Shaping a minibinder against an SRPBCC family protein

The target, an SRPBCC family protein from Alphaproteobacteria: MIYHEHTRSIDATPEEVWSVLGRFMHIDEFAPEVKSVDALTDGADGRGSKRRCHFENGTSLVEEVIDWQANRGYTVRLSEMAAMPLREANAGIAIEPLARGRSKVRRGMQYRVKYGPLG

The starting binder, 90 residues long: MKKKKKKKLAKELAVFMAASDFVWLIQSIKDSNGNPEEAEEFIEFYSGDDPEIKEFLEKAFSLVGNPEELIKFLEENQEVLEKLMKKIFQ

The binder's first helix lies across the target's strands, from I2 to I10 and from V105 to Y111, and meets a target helix bearing V17, V20 and L21. The binder's tail reaches the target's P32, F55 and N57. All structures and outcomes here are computed rather than measured, with effects on binding inferred from modelled complexes. Each candidate carries substitutions in the parent, the best binder so far.

1. What happens with S28→A, I29→F and F89→A? S28 rests on the target's Y111, I29 has no steady partner, and F89 touches the target's E33, F55 and N57. The candidate ranks about level, so the parent stays. A28 still meets Y111, F29 only grazes the target's P85, and A89 keeps a backbone hydrogen bond to N57.

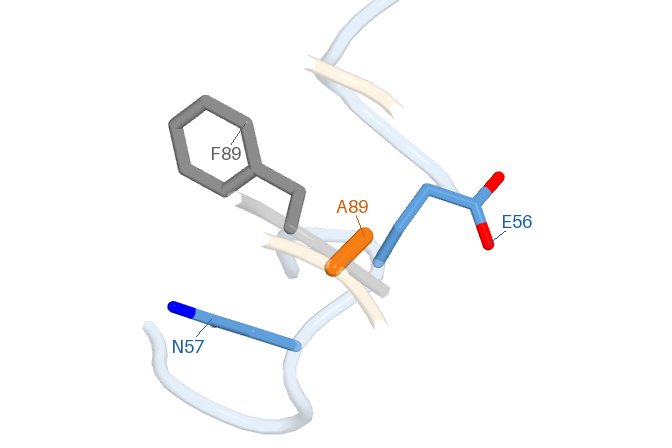
F89→A by the target's E56 and N57, with the old binder laid onto the new pose, the old side chain gray, the new orange and target residues blue. These views use one predicted model apiece and draw its polar contacts as dashes; the text follows the consensus of the predictions, so the two can differ.

2. How do S20→T and W24→F fare? S20 touches the target's R107, and W24 lies against its M84, L86, M109 and Y111. The pair comes out ahead in the prediction and enters the parent. T20 hydrogen-bonds to R107 and touches the target's H6, while F24 settles on the target's H4, H6 and R107 through M109. The smaller ring may seat the helix better on the strands, though either substitution could be responsible.

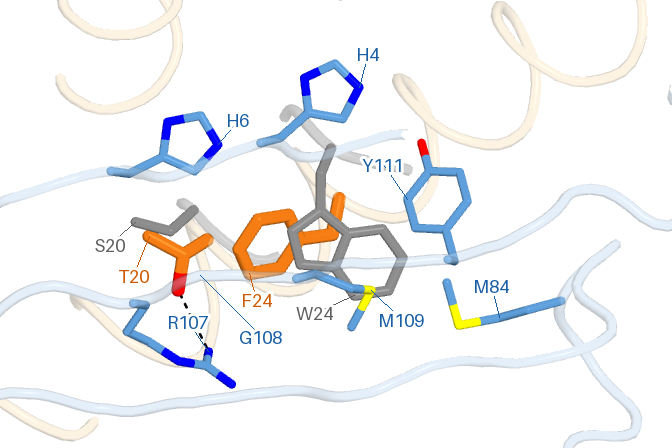
W24→F and S20→T among the target's H4, H6, R107, M109 and Y111.

3. What about K5→S, Q27→E and F89→M? K5 forms a salt bridge with the target's E16, Q27 hydrogen-bonds to its H6, and F89 lies on its F55 and N57. The prediction hardly moves, and the parent stands. The salt bridge goes, but E27 preserves the bond to H6 and M89 still covers F55, so these look like tolerated exchanges.

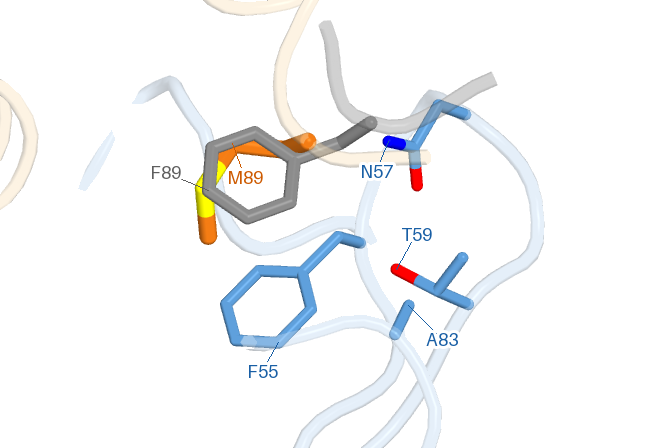
F89→M near the target's F55, N57 and T59.

4. Where do E12→Y, Q27→S and Q90→Y lead? E12 touches the target's I10, Q27 meets its H4 and H6, and Q90 brushes its N57. This candidate ranks lower and is dropped. Neither tyrosine adds much contact, and S27 loses the bond to H6, from which the binder's V23 and F24 also withdraw. Serine may be too short here, although it is not tested alone.

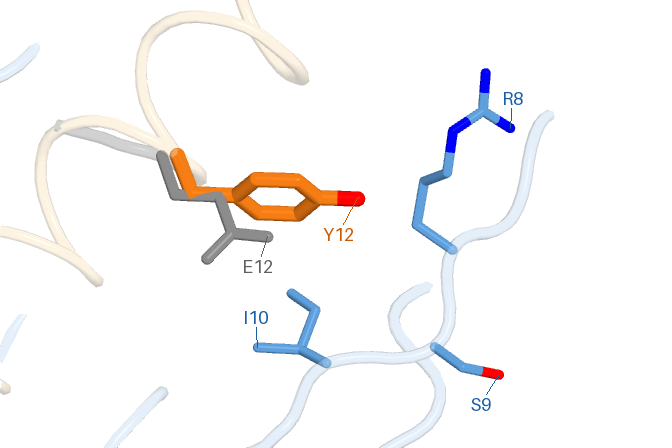
E12→Y beside the target's R8, S9 and I10.

5. What follows from M17→D and D31→W? M17 lies against the target's F30 and R107, while D31 hydrogen-bonds to its H4 and Y111. The candidate falls far behind in the prediction and is discarded. D17 gains a salt bridge to R107, but leaves F30 and brings negative charge near the target's E33. W31 makes contact without aspartate's hydrogen bonds. Either change could outweigh the new bridge.

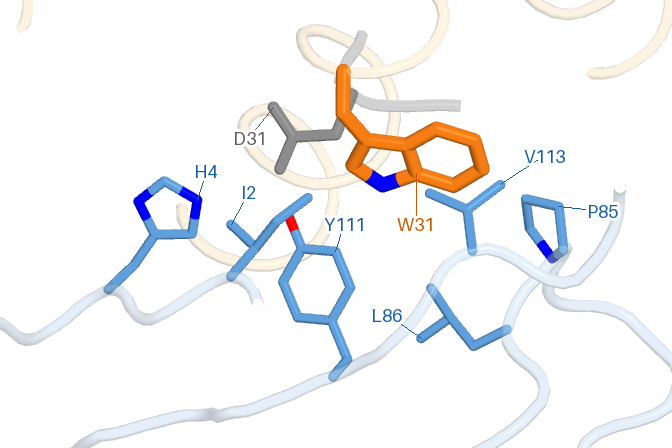
D31→W among the target's I2, H4, Y111 and V113.

6. Does E82→I make a difference? E82, in the binder's last helix, only skims the target's P32. The candidate ranks higher and becomes the parent. I82 now rests against P32, and a hydrocarbon side chain probably suits the nonpolar proline ring better than a carboxylate does.

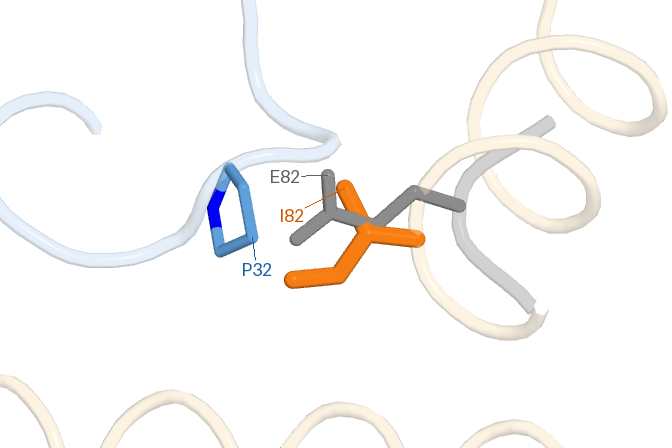
E82→I next to the target's P32.

7. What do D21→N, S28→A and I29→F do together? D21 forms a salt bridge with the target's R107 but sits near its like-charged E33. S28 touches the target's L86 and Y111, and I29 has no regular contact. The ranking is essentially unchanged, and none is kept. N21 hydrogen-bonds to both E33 and R107, perhaps trading away attraction and repulsion alike. A28 stays on Y111, and F29 finds no partner.

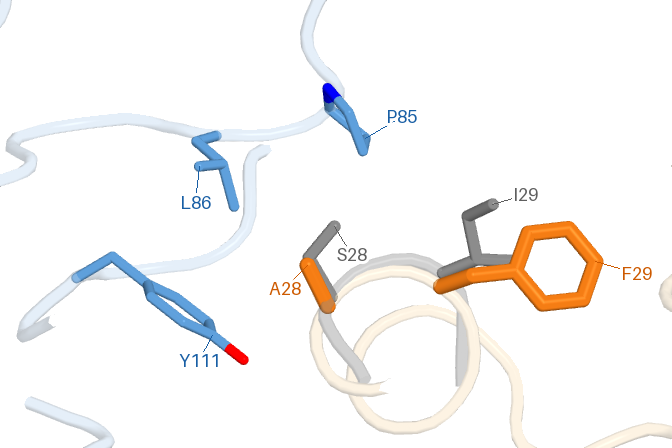
S28→A and I29→F near the target's P85, L86 and Y111.

8. How does the binder take L13→I, F24→S and S32→F? L13 nestles among the target's I10, V17, V20 and L21, F24 covers the strands, and S32 touches the target's V113. The candidate comes out behind in the prediction, leaving the parent in place. I13 loses I10, S24 barely reaches the strands, and F32 finds only V113. Lost nonpolar packing is a plausible cause, but the substitutions cannot be separated.

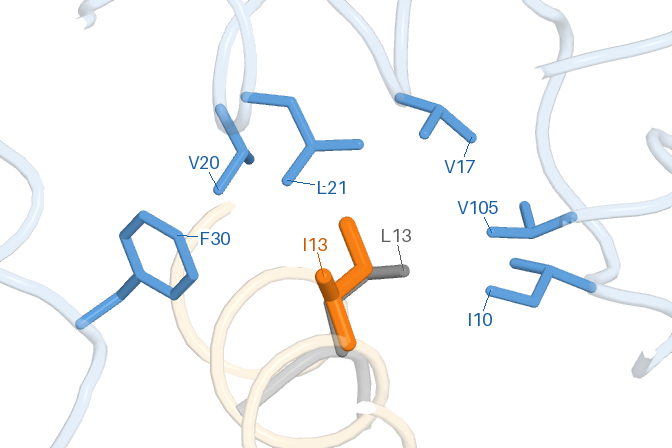
L13→I among the target's I10, V17, V20 and L21.

9. And L13→F with F24→Y? L13 occupies that same nonpolar patch, and F24 spans the target's H4, H6 and R107 through M109. This pair ranks far lower and is set aside. F13 additionally reaches the target's F30, and Y24 leaves H6 while hydrogen-bonding to the target's backbone. Meanwhile the binder's A10, A14 and F16 lose contacts, suggesting that the extra bulk disturbs how the helix sits.

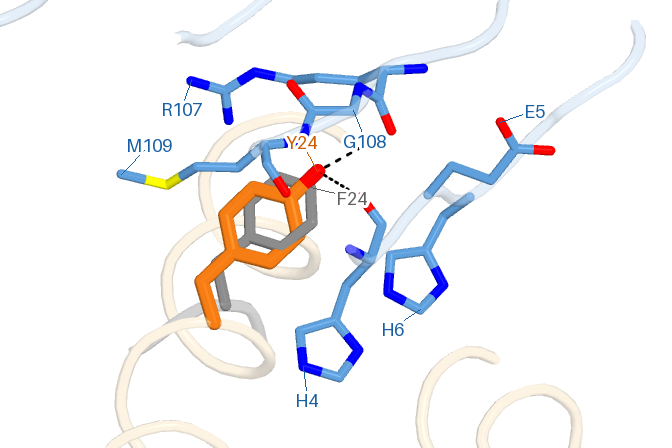
F24→Y by the target's H4, H6, R107, G108 and M109.

10. What is the effect of F16→A? F16 spreads over the target's T7, R8, V105 and R107. The prediction puts the candidate behind, so phenylalanine stays. A16 reaches only R8. The ring presumably matters because it covers both valine and the hydrocarbon stems of the arginines, which a methyl group cannot span.

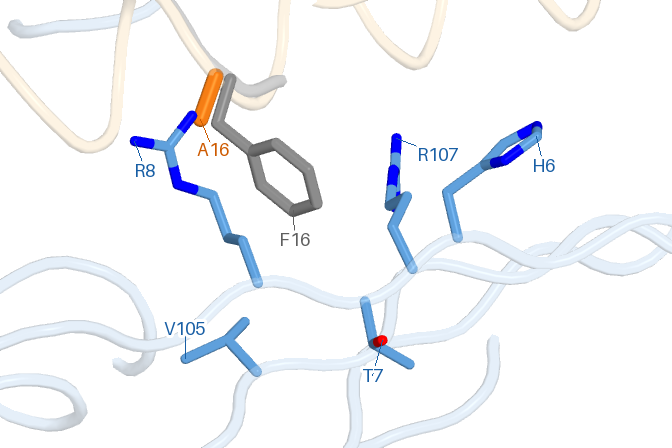
F16→A by the target's T7, R8, V105 and R107.

11. Where does the combination of D21→N, S28→A and F89→A land? D21 sits between the target's R107 and E33, S28 meets its L86 and Y111, and F89 touches its F55 and N57. The candidate comes out ahead in the prediction, and all three are carried forward. N21 bonds to R107 without repelling E33, and A28 retains its packing. A89 moves to the target's T59, while the binder's K86 gains a backbone bond to N57. Charge relief and a resettled tail may cooperate, since each substitution has already appeared in a candidate that ranked level.

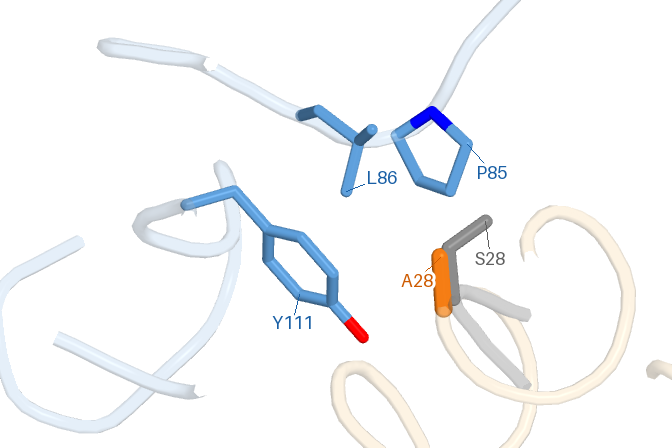
S28→A near the target's P85, L86 and Y111.

12. What comes of D31→V and K86→Q? D31 hydrogen-bonds to the target's H4 and Y111, and K86 contacts its P32, E56 and N57. The candidate ranks far below the parent and goes no further. V31 cannot make aspartate's bonds, Q86 has no steady contact, and the binder's M17 and T20 lose their bonds to the target's R107. The interface seems to loosen in several places, and either substitution might be the cause.

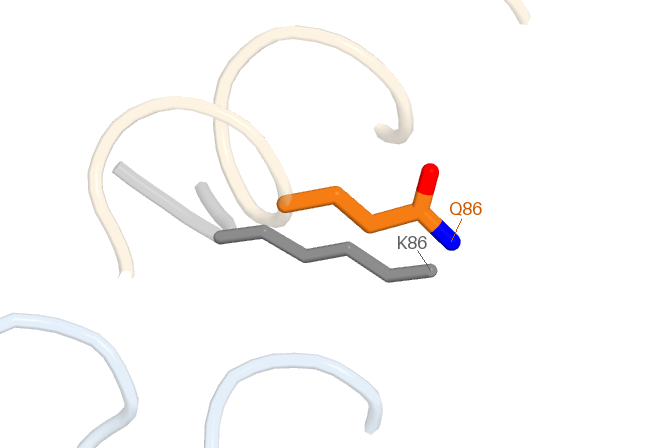
K86→Q, with the old binder laid onto the new pose and no target residue close enough to draw.

13. How does F16→L compare? F16 still covers the target's T7, R8, V105 and R107. Leucine ranks lower and is not adopted. It keeps R8 and V105 but misses T7 and R107. Together with the alanine result, this suggests that the position needs the breadth of a ring as well as nonpolar character.

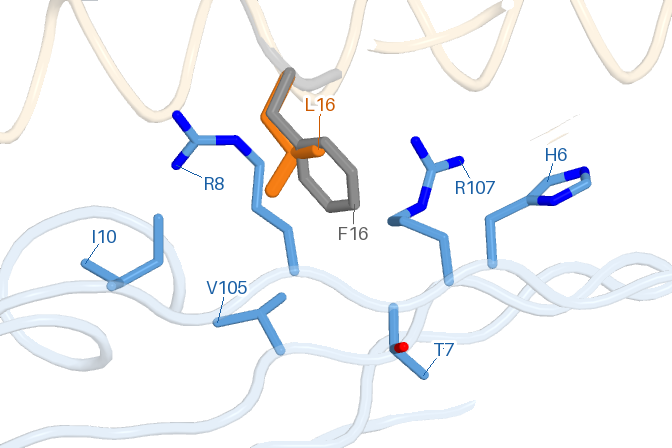
F16→L by the target's T7, R8, V105 and R107.

14. What does F24→Y do alone? F24 lies on the target's H4, H6 and R107 through M109. The candidate comes out behind in the prediction, and F24 remains. Y24 holds only M109, and the binder's Q27 loses its bond to H6. The added hydroxyl apparently keeps the ring from seating as phenylalanine does.

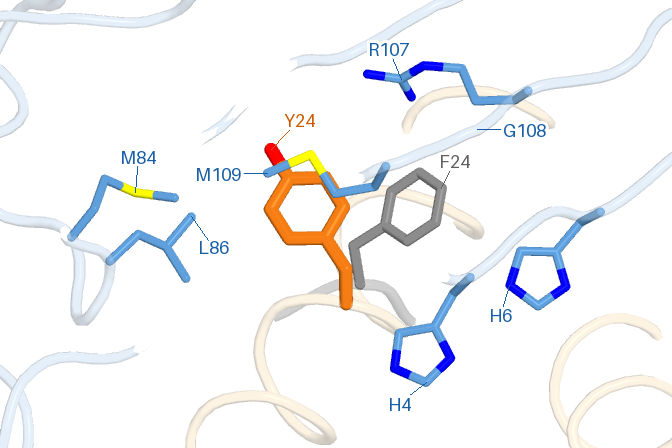
F24→Y near the target's H4, H6, R107 and M109.

15. What about A14→R and T20→Q? A14 touches the target's F30, while T20 lies on its H6 and hydrogen-bonds to its R107. The prediction places this candidate far behind, and the parent is retained. R14 extends to the target's P32, but both Q20 and the backbone of the binder's M17 lack the earlier bonds to R107. Longer side chains may crowd this face of the helix, though their separate effects are unknown.

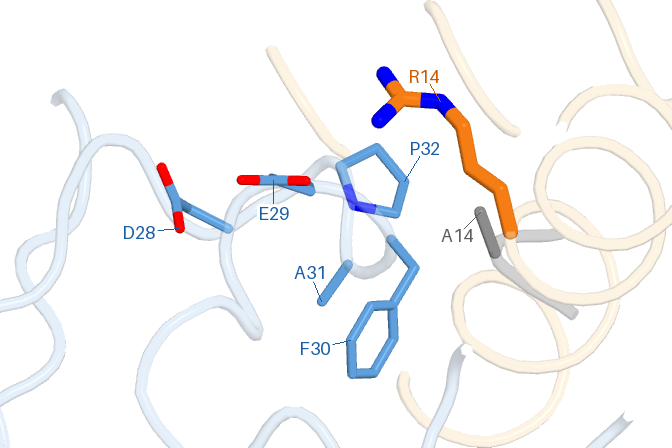
A14→R beside the target's E29, F30 and P32.

16. How do E75→Q and Q78→P turn out? E75 forms a salt bridge with the target's R8, and Q78 makes no steady contact. The candidate ranks higher, and both substitutions are kept. Q75 hydrogen-bonds to R8, P78 stays off the target, and the binder's A89 now meets the target's F55 and N57. Proline might help position the last helix, but the contacts do not clearly explain the gain.

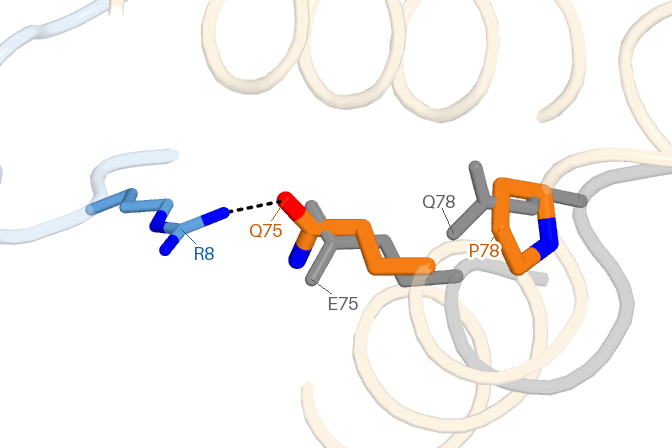
E75→Q and Q78→P, with the target's R8.

That candidate is the best overall, ranking far above the start with a confidently predicted interface. It carries S20→T, D21→N, W24→F, S28→A, E75→Q, Q78→P, E82→I and F89→A.

Its sequence: MKKKKKKKLAKELAVFMAATNFVFLIQAIKDSNGNPEEAEEFIEFYSGDDPEIKEFLEKAFSLVGNPEELIKFLQENPEVLIKLMKKIAQ

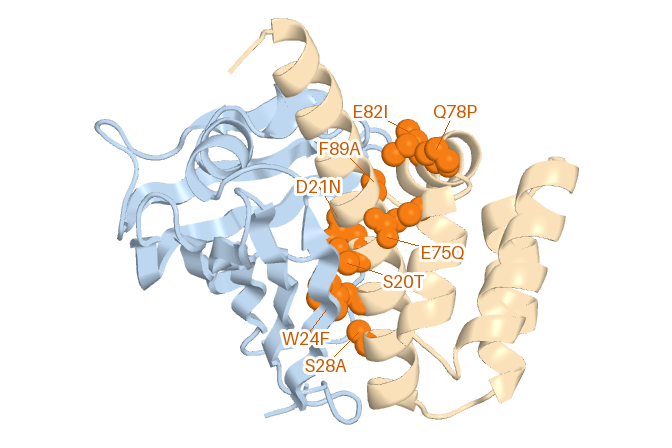
The final complex, with the target pale blue, the binder pale orange and side chains that differ from the start as orange spheres.

What does this target want? The predictions favor a closely fitted first helix, with phenylalanine at binder position 16 over the target's R8, V105 and R107, and at 24 between its H6 and M109. They also favor a nonpolar isoleucine at 82 against the target's P32. Evidence from combined substitutions supports the binder's L13 and M17 for nonpolar packing, small residues at 14 and 20, and hydrogen bonds from T20 and N21 to the target's R107, Q27 to its H6, and D31 to its H4 and Y111. Lysine at binder position 86 appears worth keeping, while 89 tolerates several sizes.

The predictions argue against smaller side chains at 16 and tyrosine at 24 and, less directly, against extra bulk at 13, 14 or 20, negative charge at 17, and nonpolar replacements at 31. An added salt bridge or hydrogen bond is not expected to help if the surrounding fit suffers.